The target is a secreted protein, or possibly one domain of it: MTTIIKDTFTSGAQVSMEMDKDAEELFVFRYPAGQGCIVSKWPLDSYHMPIAMAHYEECCELERAV

Starting nanobody (residues are numbered sequentially along each chain): QVQLQESGGGLVQPGGSLRLSCAASGFTLSDYTMYWVRQAPEKGLEWVSTIMRSRGRTYYKDSVKGRFTVSRDNAKNTLYLQMNSLKPEDAAQYYCAREESTYYPNLYRGQGTQVTVSS

Computed backbone of the complex, before any changes:
């Protein structure tokens, strides 16, 4: 599992986008402060990469607004 | 109940313009990140553009930057793609698409509208 991009927020929350080359999958992990992990998953390819990145950015906006 | 209906496709000459529309029902467009994707015959789906839910930031595939503009009209619950300076390689079935559940590999999309570019 390789981290593509990650951010941490003043609330203590974290959001990361990660790739698993062996499984050919993309993940977005969202750890809201004081809560469990929320996972989103896509195939690793050129069609899904911008979709997963947009989801990562929306998760960051949600955690930034907390 | 959730429906997306694309329209505005047609035949245009190279260098021409088209405006695609996507009417949404069963949900509020501004609550979702929305996409335009396209598919040429016997080819895979290709991402074209994104408009973000949060702040309405827009993103474009490199080959369409400066030529295509995505926008939405929240009062009409409608997504648009303004396509200028059309090229033969832009010919495809165009779909608007909504972000889906975190476990689905594909976006929820409508039936599409055909764009044909011929000299």
């Amino acid at each position: 599992m390789t981290t593509i991009i990650k951010d941490t927020f003043t609330s203590g929350a974290q959001v990361s986008m990660e790739m698993d080359k062996d499984a050919e999958e993309l993940f977005v992990f969202r750890y809201p402060a004081g809560q469990g992990c929320i996972v989103s998953k896509w195939p690793l390819d050129s069609y899904h990469m911008p979709i997963a990145m947009a989801h990562y950015e929306e998760c960051c906006e949600l955690e930034r607004a907390v | 109940q959730v429906q997306l209906q694309e329209s505005g496709g047609g035949l245009v000459q190279p260098g021409g313009s088209l405006r695609l529309s996507c009417a949404a029902s069963g949900f509020t467009l501004s609550d979702y990140t929305m996409y335009w994707v396209r598919q040429a015959p016997e080819k895979g789906l290709e991402w074209v553009s994104t408009i973000m839910r949060s702040r309405g930031r827009t993103y474009y595939k490199d080959s369409v930057k400066g030529r295509f503009t995505v926008s939405r009209d929240n009062a009409k619950n409608t997504l648009y793609l303004q396509m200028n300076s059309l090229k033969p390689e832009d010919a495809a079935q165009y779909y608007c698409a909504r972000e889906e559940s975190t476990y689905y590999p594909n976006l929820y999309r409508g039936q599409g509208t055909q764009v044909t570019v011929s000299s």

All structures and effects on binding described here are computed predictions, not measurements.

## Variant 1: M52R

M52R is classed as strongly affinity-reducing in prediction. In the starting design, the initial template, CDR2 Met52 lies against target Ala54, Glu57 and Glu58. The variant cannot be placed reliably. Despite the nearby acids, this site probably needs a flexible nonpolar side chain more than a charge.

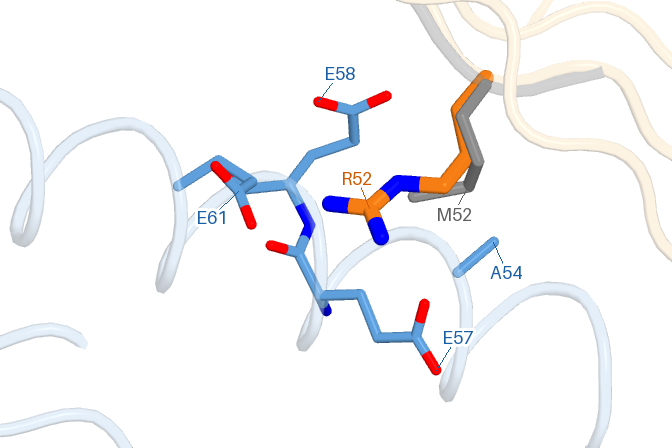
M52R overlaid on the template's pose near target Ala54, Glu57, Glu58 and Glu61, with the old side chain gray, the new orange and target residues blue. The close-ups each come from a single predicted structure, whose polar contacts are dashed; a bond that most other predictions lack is treated as absent in the text.

## Variant 2: R53K+T102R+N106S

With R53K+T102R+N106S introduced, predicted affinity falls. CDR2 Arg53 holds target Glu58 through a salt bridge, packing and a backbone hydrogen bond. In CDR3, Thr102 grazes target Val39 and Ser40, while Asn106 has no stable partner. No dependable complex emerges. Lysine may replace arginine poorly, but the mutations cannot be separated.

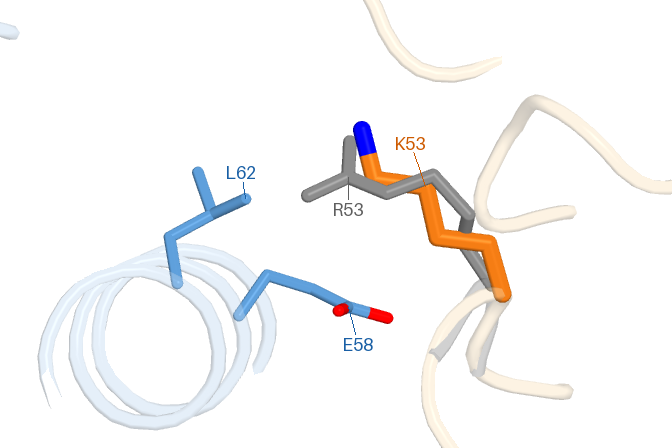
R53K overlaid on the template's pose near target Glu58 and Leu62.

## Variant 3: R53N+P105Q+L107Y

For R53N+P105Q+L107Y, modelled binding suffers badly. The binder gives up the Arg53 charge facing target Glu58, and CDR3 Leu107, which rests on target Ile51, becomes bulkier and more polar. Binder Pro105 has no consistent contact at this stage. The variant's placement is uncertain, and no single mutation can be blamed.

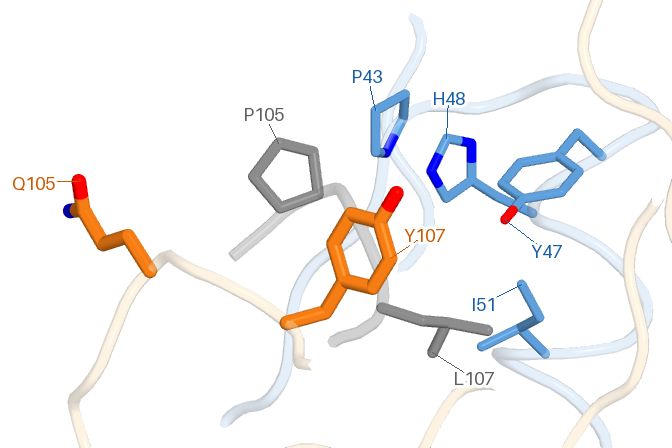
P105Q+L107Y overlaid on the template's pose near target Pro43, Tyr47, His48 and Ile51.

## Variant 4: S54F

S54F against the template gives the predicted binding advantage to the variant. CDR2 Ser54 hydrogen-bonds to target Glu58 and touches Glu61. Phenylalanine trades those bonds for packing across target Glu58, Glu61 and Leu62, plausibly covering the leucine and the glutamates' nonpolar stems.

Elsewhere, binder Arg57 gains a salt bridge to target Glu57, binder Arg53 loses its backbone bond to target Glu58, and binder Glu99 approaches that same acid. S54F enters the template.

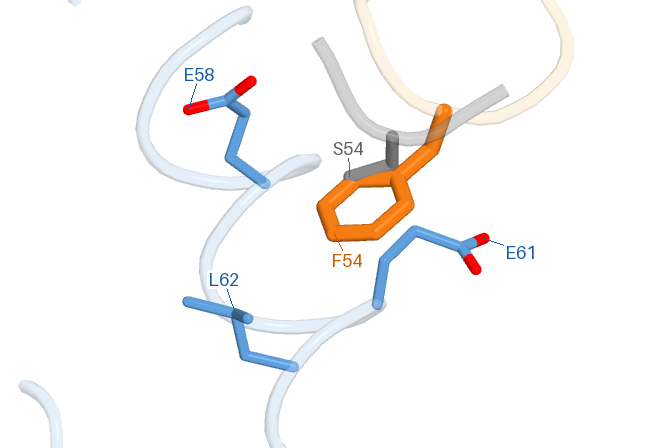
S54F beside target Glu58, Glu61 and Leu62.

## Variant 5: Y104S

Once Y104S is introduced, the computed interaction strengthens. CDR3 Tyr104 only brushes target Lys41, and serine has no regular partner, so local contacts do not explain the gain. Binder Arg57 adds a salt bridge to target Glu61, although binder Arg55 nears the like-charged target Arg64 and binder Arg53 stops packing against target Glu58. Y104S is carried forward.

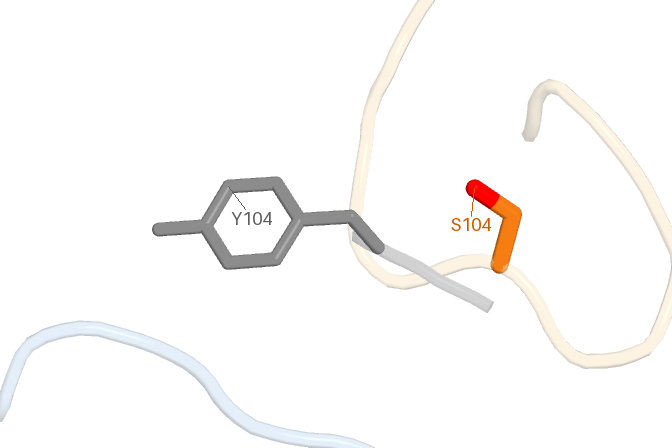
Y104S, with the previous binder overlaid on the new pose and no target residue close enough to draw.

## Variant 6: R53T

R53T rates as sharply affinity-reducing in the model. Binder Arg53 now only skims target Glu58 and Leu62, yet threonine leaves no trustworthy binding mode. Such light contacts hardly explain the loss, though a long, positive side chain may matter beside this acidic helix.

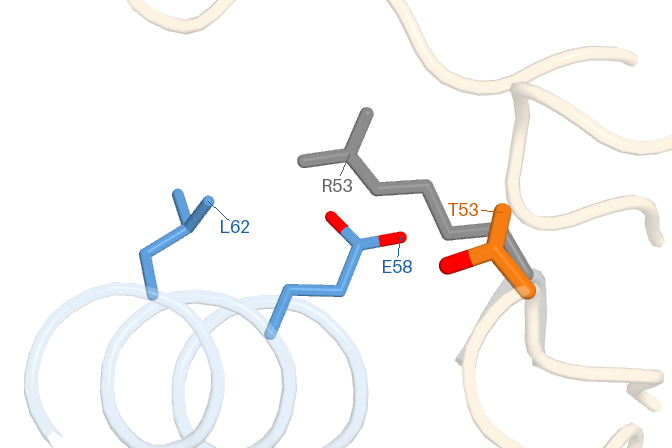
R53T overlaid on the template's pose near target Glu58 and Leu62.

## Variant 7: P105Q

With P105Q in place, expected affinity drops. In this template, CDR3 Pro105 lies against target Trp42 and makes a backbone hydrogen bond with it. Glutamine keeps the packing but loses the bond, suggesting that proline's rigidity holds the backbone in position.

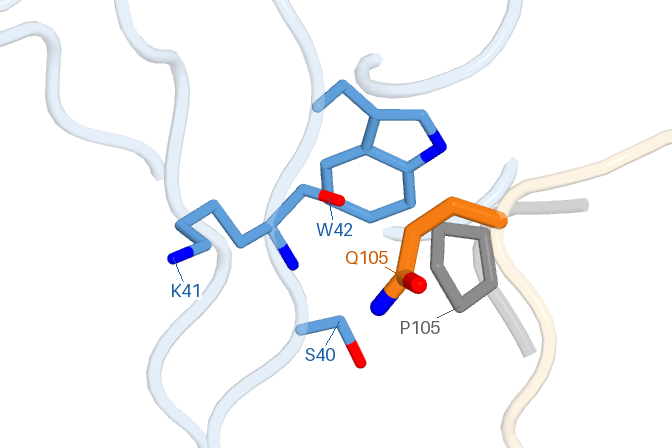
P105Q beside target Ser40, Lys41 and Trp42.

## Variant 8: M52F+F54H+T102R

Under M52F+F54H+T102R, predicted binding suffers heavily. Binder Met52 and Phe54 together cover the target helix from Ala54 to Leu62, while binder Thr102 just reaches target His55. The variant finds no convincing orientation. A rigid ring at 52, a more polar ring at 54 or a bulky charge at 102 could each contribute.

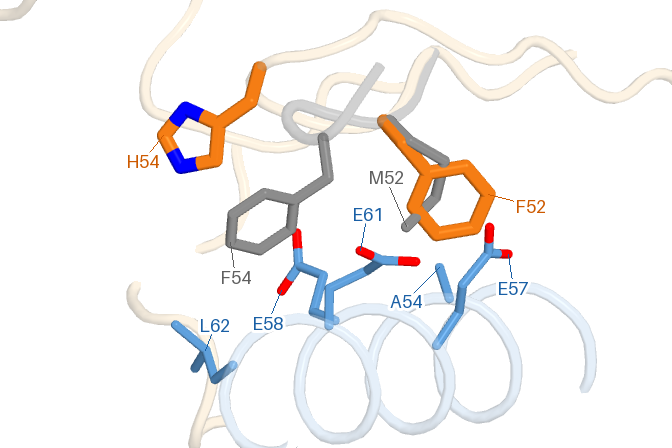
M52F+F54H overlaid on the template's pose near target Ala54, Glu57, Glu58, Glu61 and Leu62.

## Variant 9: T50L

Between T50L and the template, computed binding favors the template by a wide margin. CDR2 Thr50 makes only glancing contact with target Ala54, and the leucine complex is unreliable. There may be too little room for a larger side chain so near the helix.

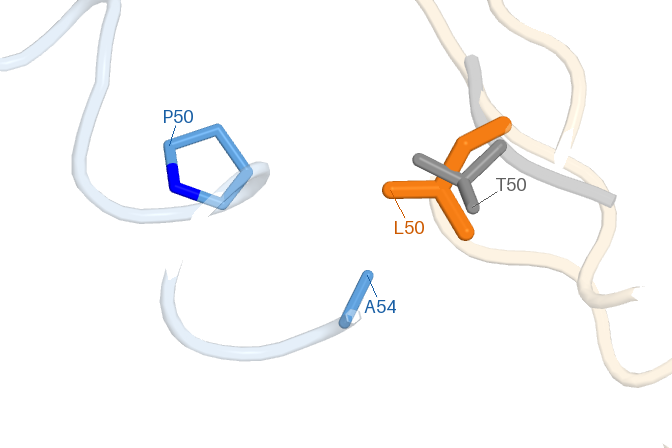
T50L beside target Pro50 and Ala54.

## Variant 10: R55N+Y103T+P105L

Once R55N+Y103T+P105L is introduced, the modelled interaction weakens. In CDR2, Asn55 reduces a salt bridge with target Glu61 to a faint touch. CDR3 position 103 stays marginal, shifting from target Arg30 and Ser40 to Val39 and Ser40. Binder Leu105, like glutamine, meets target Trp42 without the backbone bond. Binder Arg57 also loses both salt bridges, so several causes are possible.

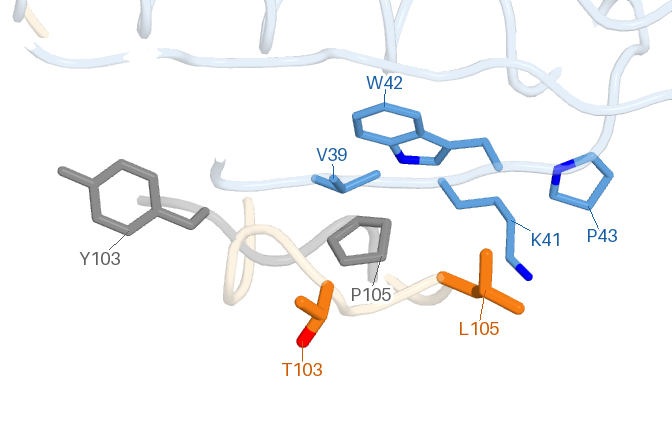
Y103T+P105L near target Val39, Lys41, Trp42 and Pro43, with the template overlaid on the new pose.

## Variant 11: F54K

F54K is predicted to be strongly affinity-reducing. The binder loses the ring spanning target Glu58, Glu61 and Leu62, and no clear docking results. Lysine could in principle pair with either glutamate, but broad nonpolar coverage appears to matter more.

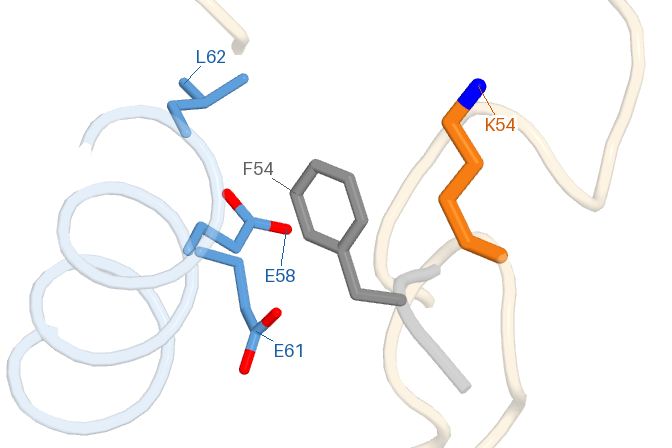
F54K overlaid on the template's pose near target Glu58, Glu61 and Leu62.

## Variant 12: F54R

With F54R introduced, computed affinity falls steeply. Arginine offers the same target patch a flat, charged group, yet the complex is again poorly defined. Together with lysine, this argues against a long cation at binder position 54.

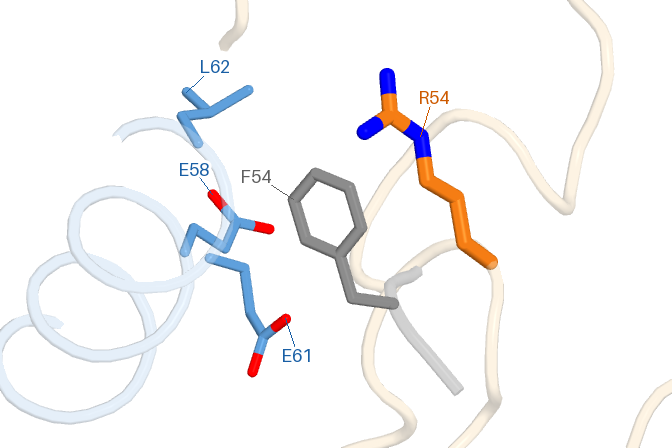
F54R overlaid on the template's pose near target Glu58, Glu61 and Leu62.

## Variant 13: F54S

On the reversion F54S, predicted binding suffers. Binder Ser54 and Arg53 recover their hydrogen bonds to target Glu58, but the contact with target Leu62 disappears, as do both salt bridges from binder Arg57. Serine costs less than lysine or arginine, perhaps because it fits and its bonds partly compensate.

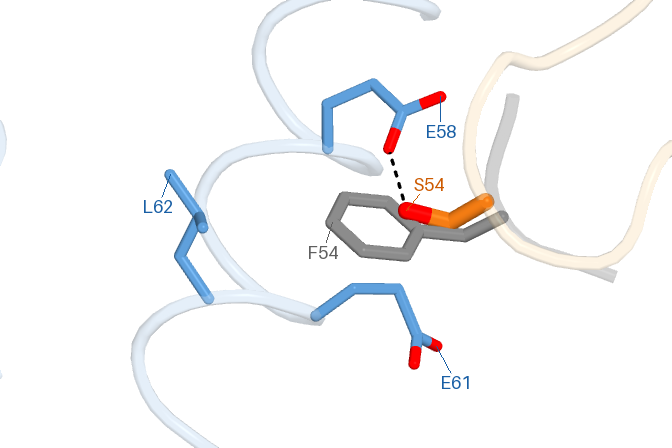
F54S beside target Glu58, Glu61 and Leu62.

## Variant 14: R57Y

R57Y against the template leaves the modelled binding advantage with the template. CDR2 Arg57 bridges target Glu57 and Glu61, whereas tyrosine finds no lasting contact. Binder Tyr59 also stops packing against target Glu57. At this position, positive charge seems useful.

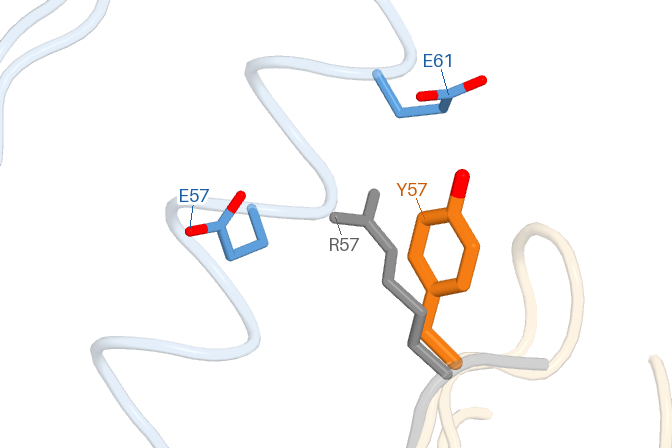
R57Y beside target Glu57 and Glu61.

## Variant 15: Y103R

Once Y103R is introduced, the predicted interaction persists essentially unaltered. CDR3 Tyr103 lightly touches target Arg30 and Ser40, and arginine grazes only Ser40, so there seems little to lose. Binder Arg55 moves away from target Arg64 without evident net benefit. The template keeps tyrosine.

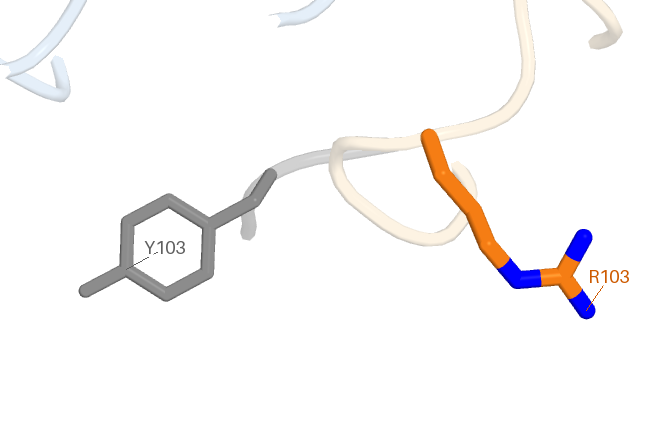
Y103R, with the template overlaid on the new pose and no target residue close enough to draw.

## Variant 16: Y35F+T102S+Y103F

Y35F+T102S+Y103F is classed as affinity-enhancing in prediction. CDR1 Phe35 retains tyrosine's packing against target Ile51 and Ala54, so the hydroxyl looks dispensable. In CDR3, marginal contacts become definite: Ser102 makes a backbone hydrogen bond with target His55, and Phe103 settles against the hydrophobic target Ile38.

Binder Arg53 regains packing against target Glu58, while binder Arg57 loses its bridge to target Glu61. No mutation is isolated, and the set is carried forward together.

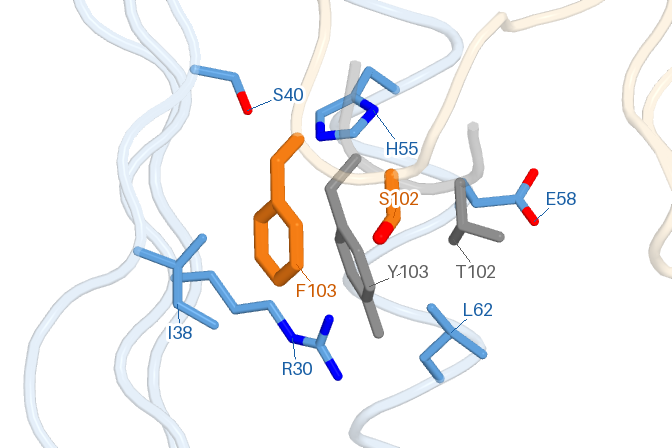
T102S+Y103F beside target Arg30, Ile38, Ser40, His55, Glu58 and Leu62.

## What the predictions favor

The best design carries Y35F+S54F+T102S+Y103F+Y104S. Its predicted binding is far better than that of the start, with moderate confidence in the modelled interface.

Its sequence is: QVQLQESGGGLVQPGGSLRLSCAASGFTLSDYTMFWVRQAPEKGLEWVSTIMRFRGRTYYKDSVKGRFTVSRDNAKNTLYLQMNSLKPEDAAQYYCAREESSFSPNLYRGQGTQVTVSS

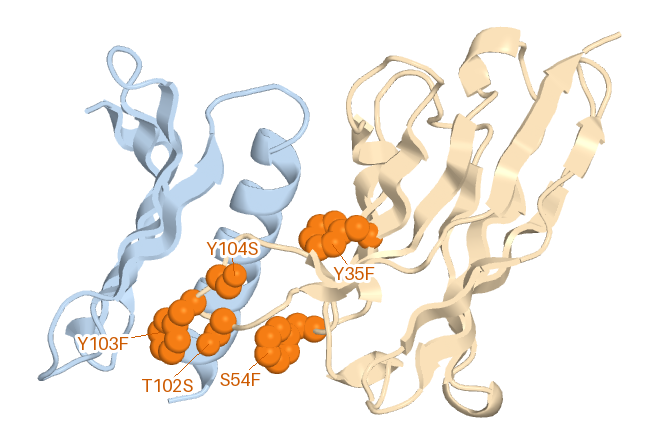
The final complex, with the target pale blue, the binder pale orange and side chains that differ from the start as orange spheres.

The predictions favor nonpolar coverage of the target's acidic helix, flanked by positive charge. In CDR2, flexible Met52 and aromatic Phe54 supply the coverage. Binder Arg53 and Arg55 pair with target Glu58 and Glu61, and binder Tyr59 hydrogen-bonds to target Glu57. Arginine is preferred to tyrosine at binder position 57, although its salt bridges are not a steady feature of the final interface.

Hydrophobic contacts extend the site: binder Phe35 and Leu107 meet target Ile51, framework Trp47 meets target Pro50, and framework Val37 and Leu45 meet target Tyr47. In CDR3, the models favor serine at 104, proline at 105 against target Trp42 and, as part of a combined change, Ser102 with Phe103.

On the binder, the predictions argue against arginine at 52, lysine, arginine or serine at 54, leucine at 50, shortening Arg53 and replacing Pro105. Although the target helix is acidic, adding positive charge at the expense of its nonpolar contacts is strongly disfavored.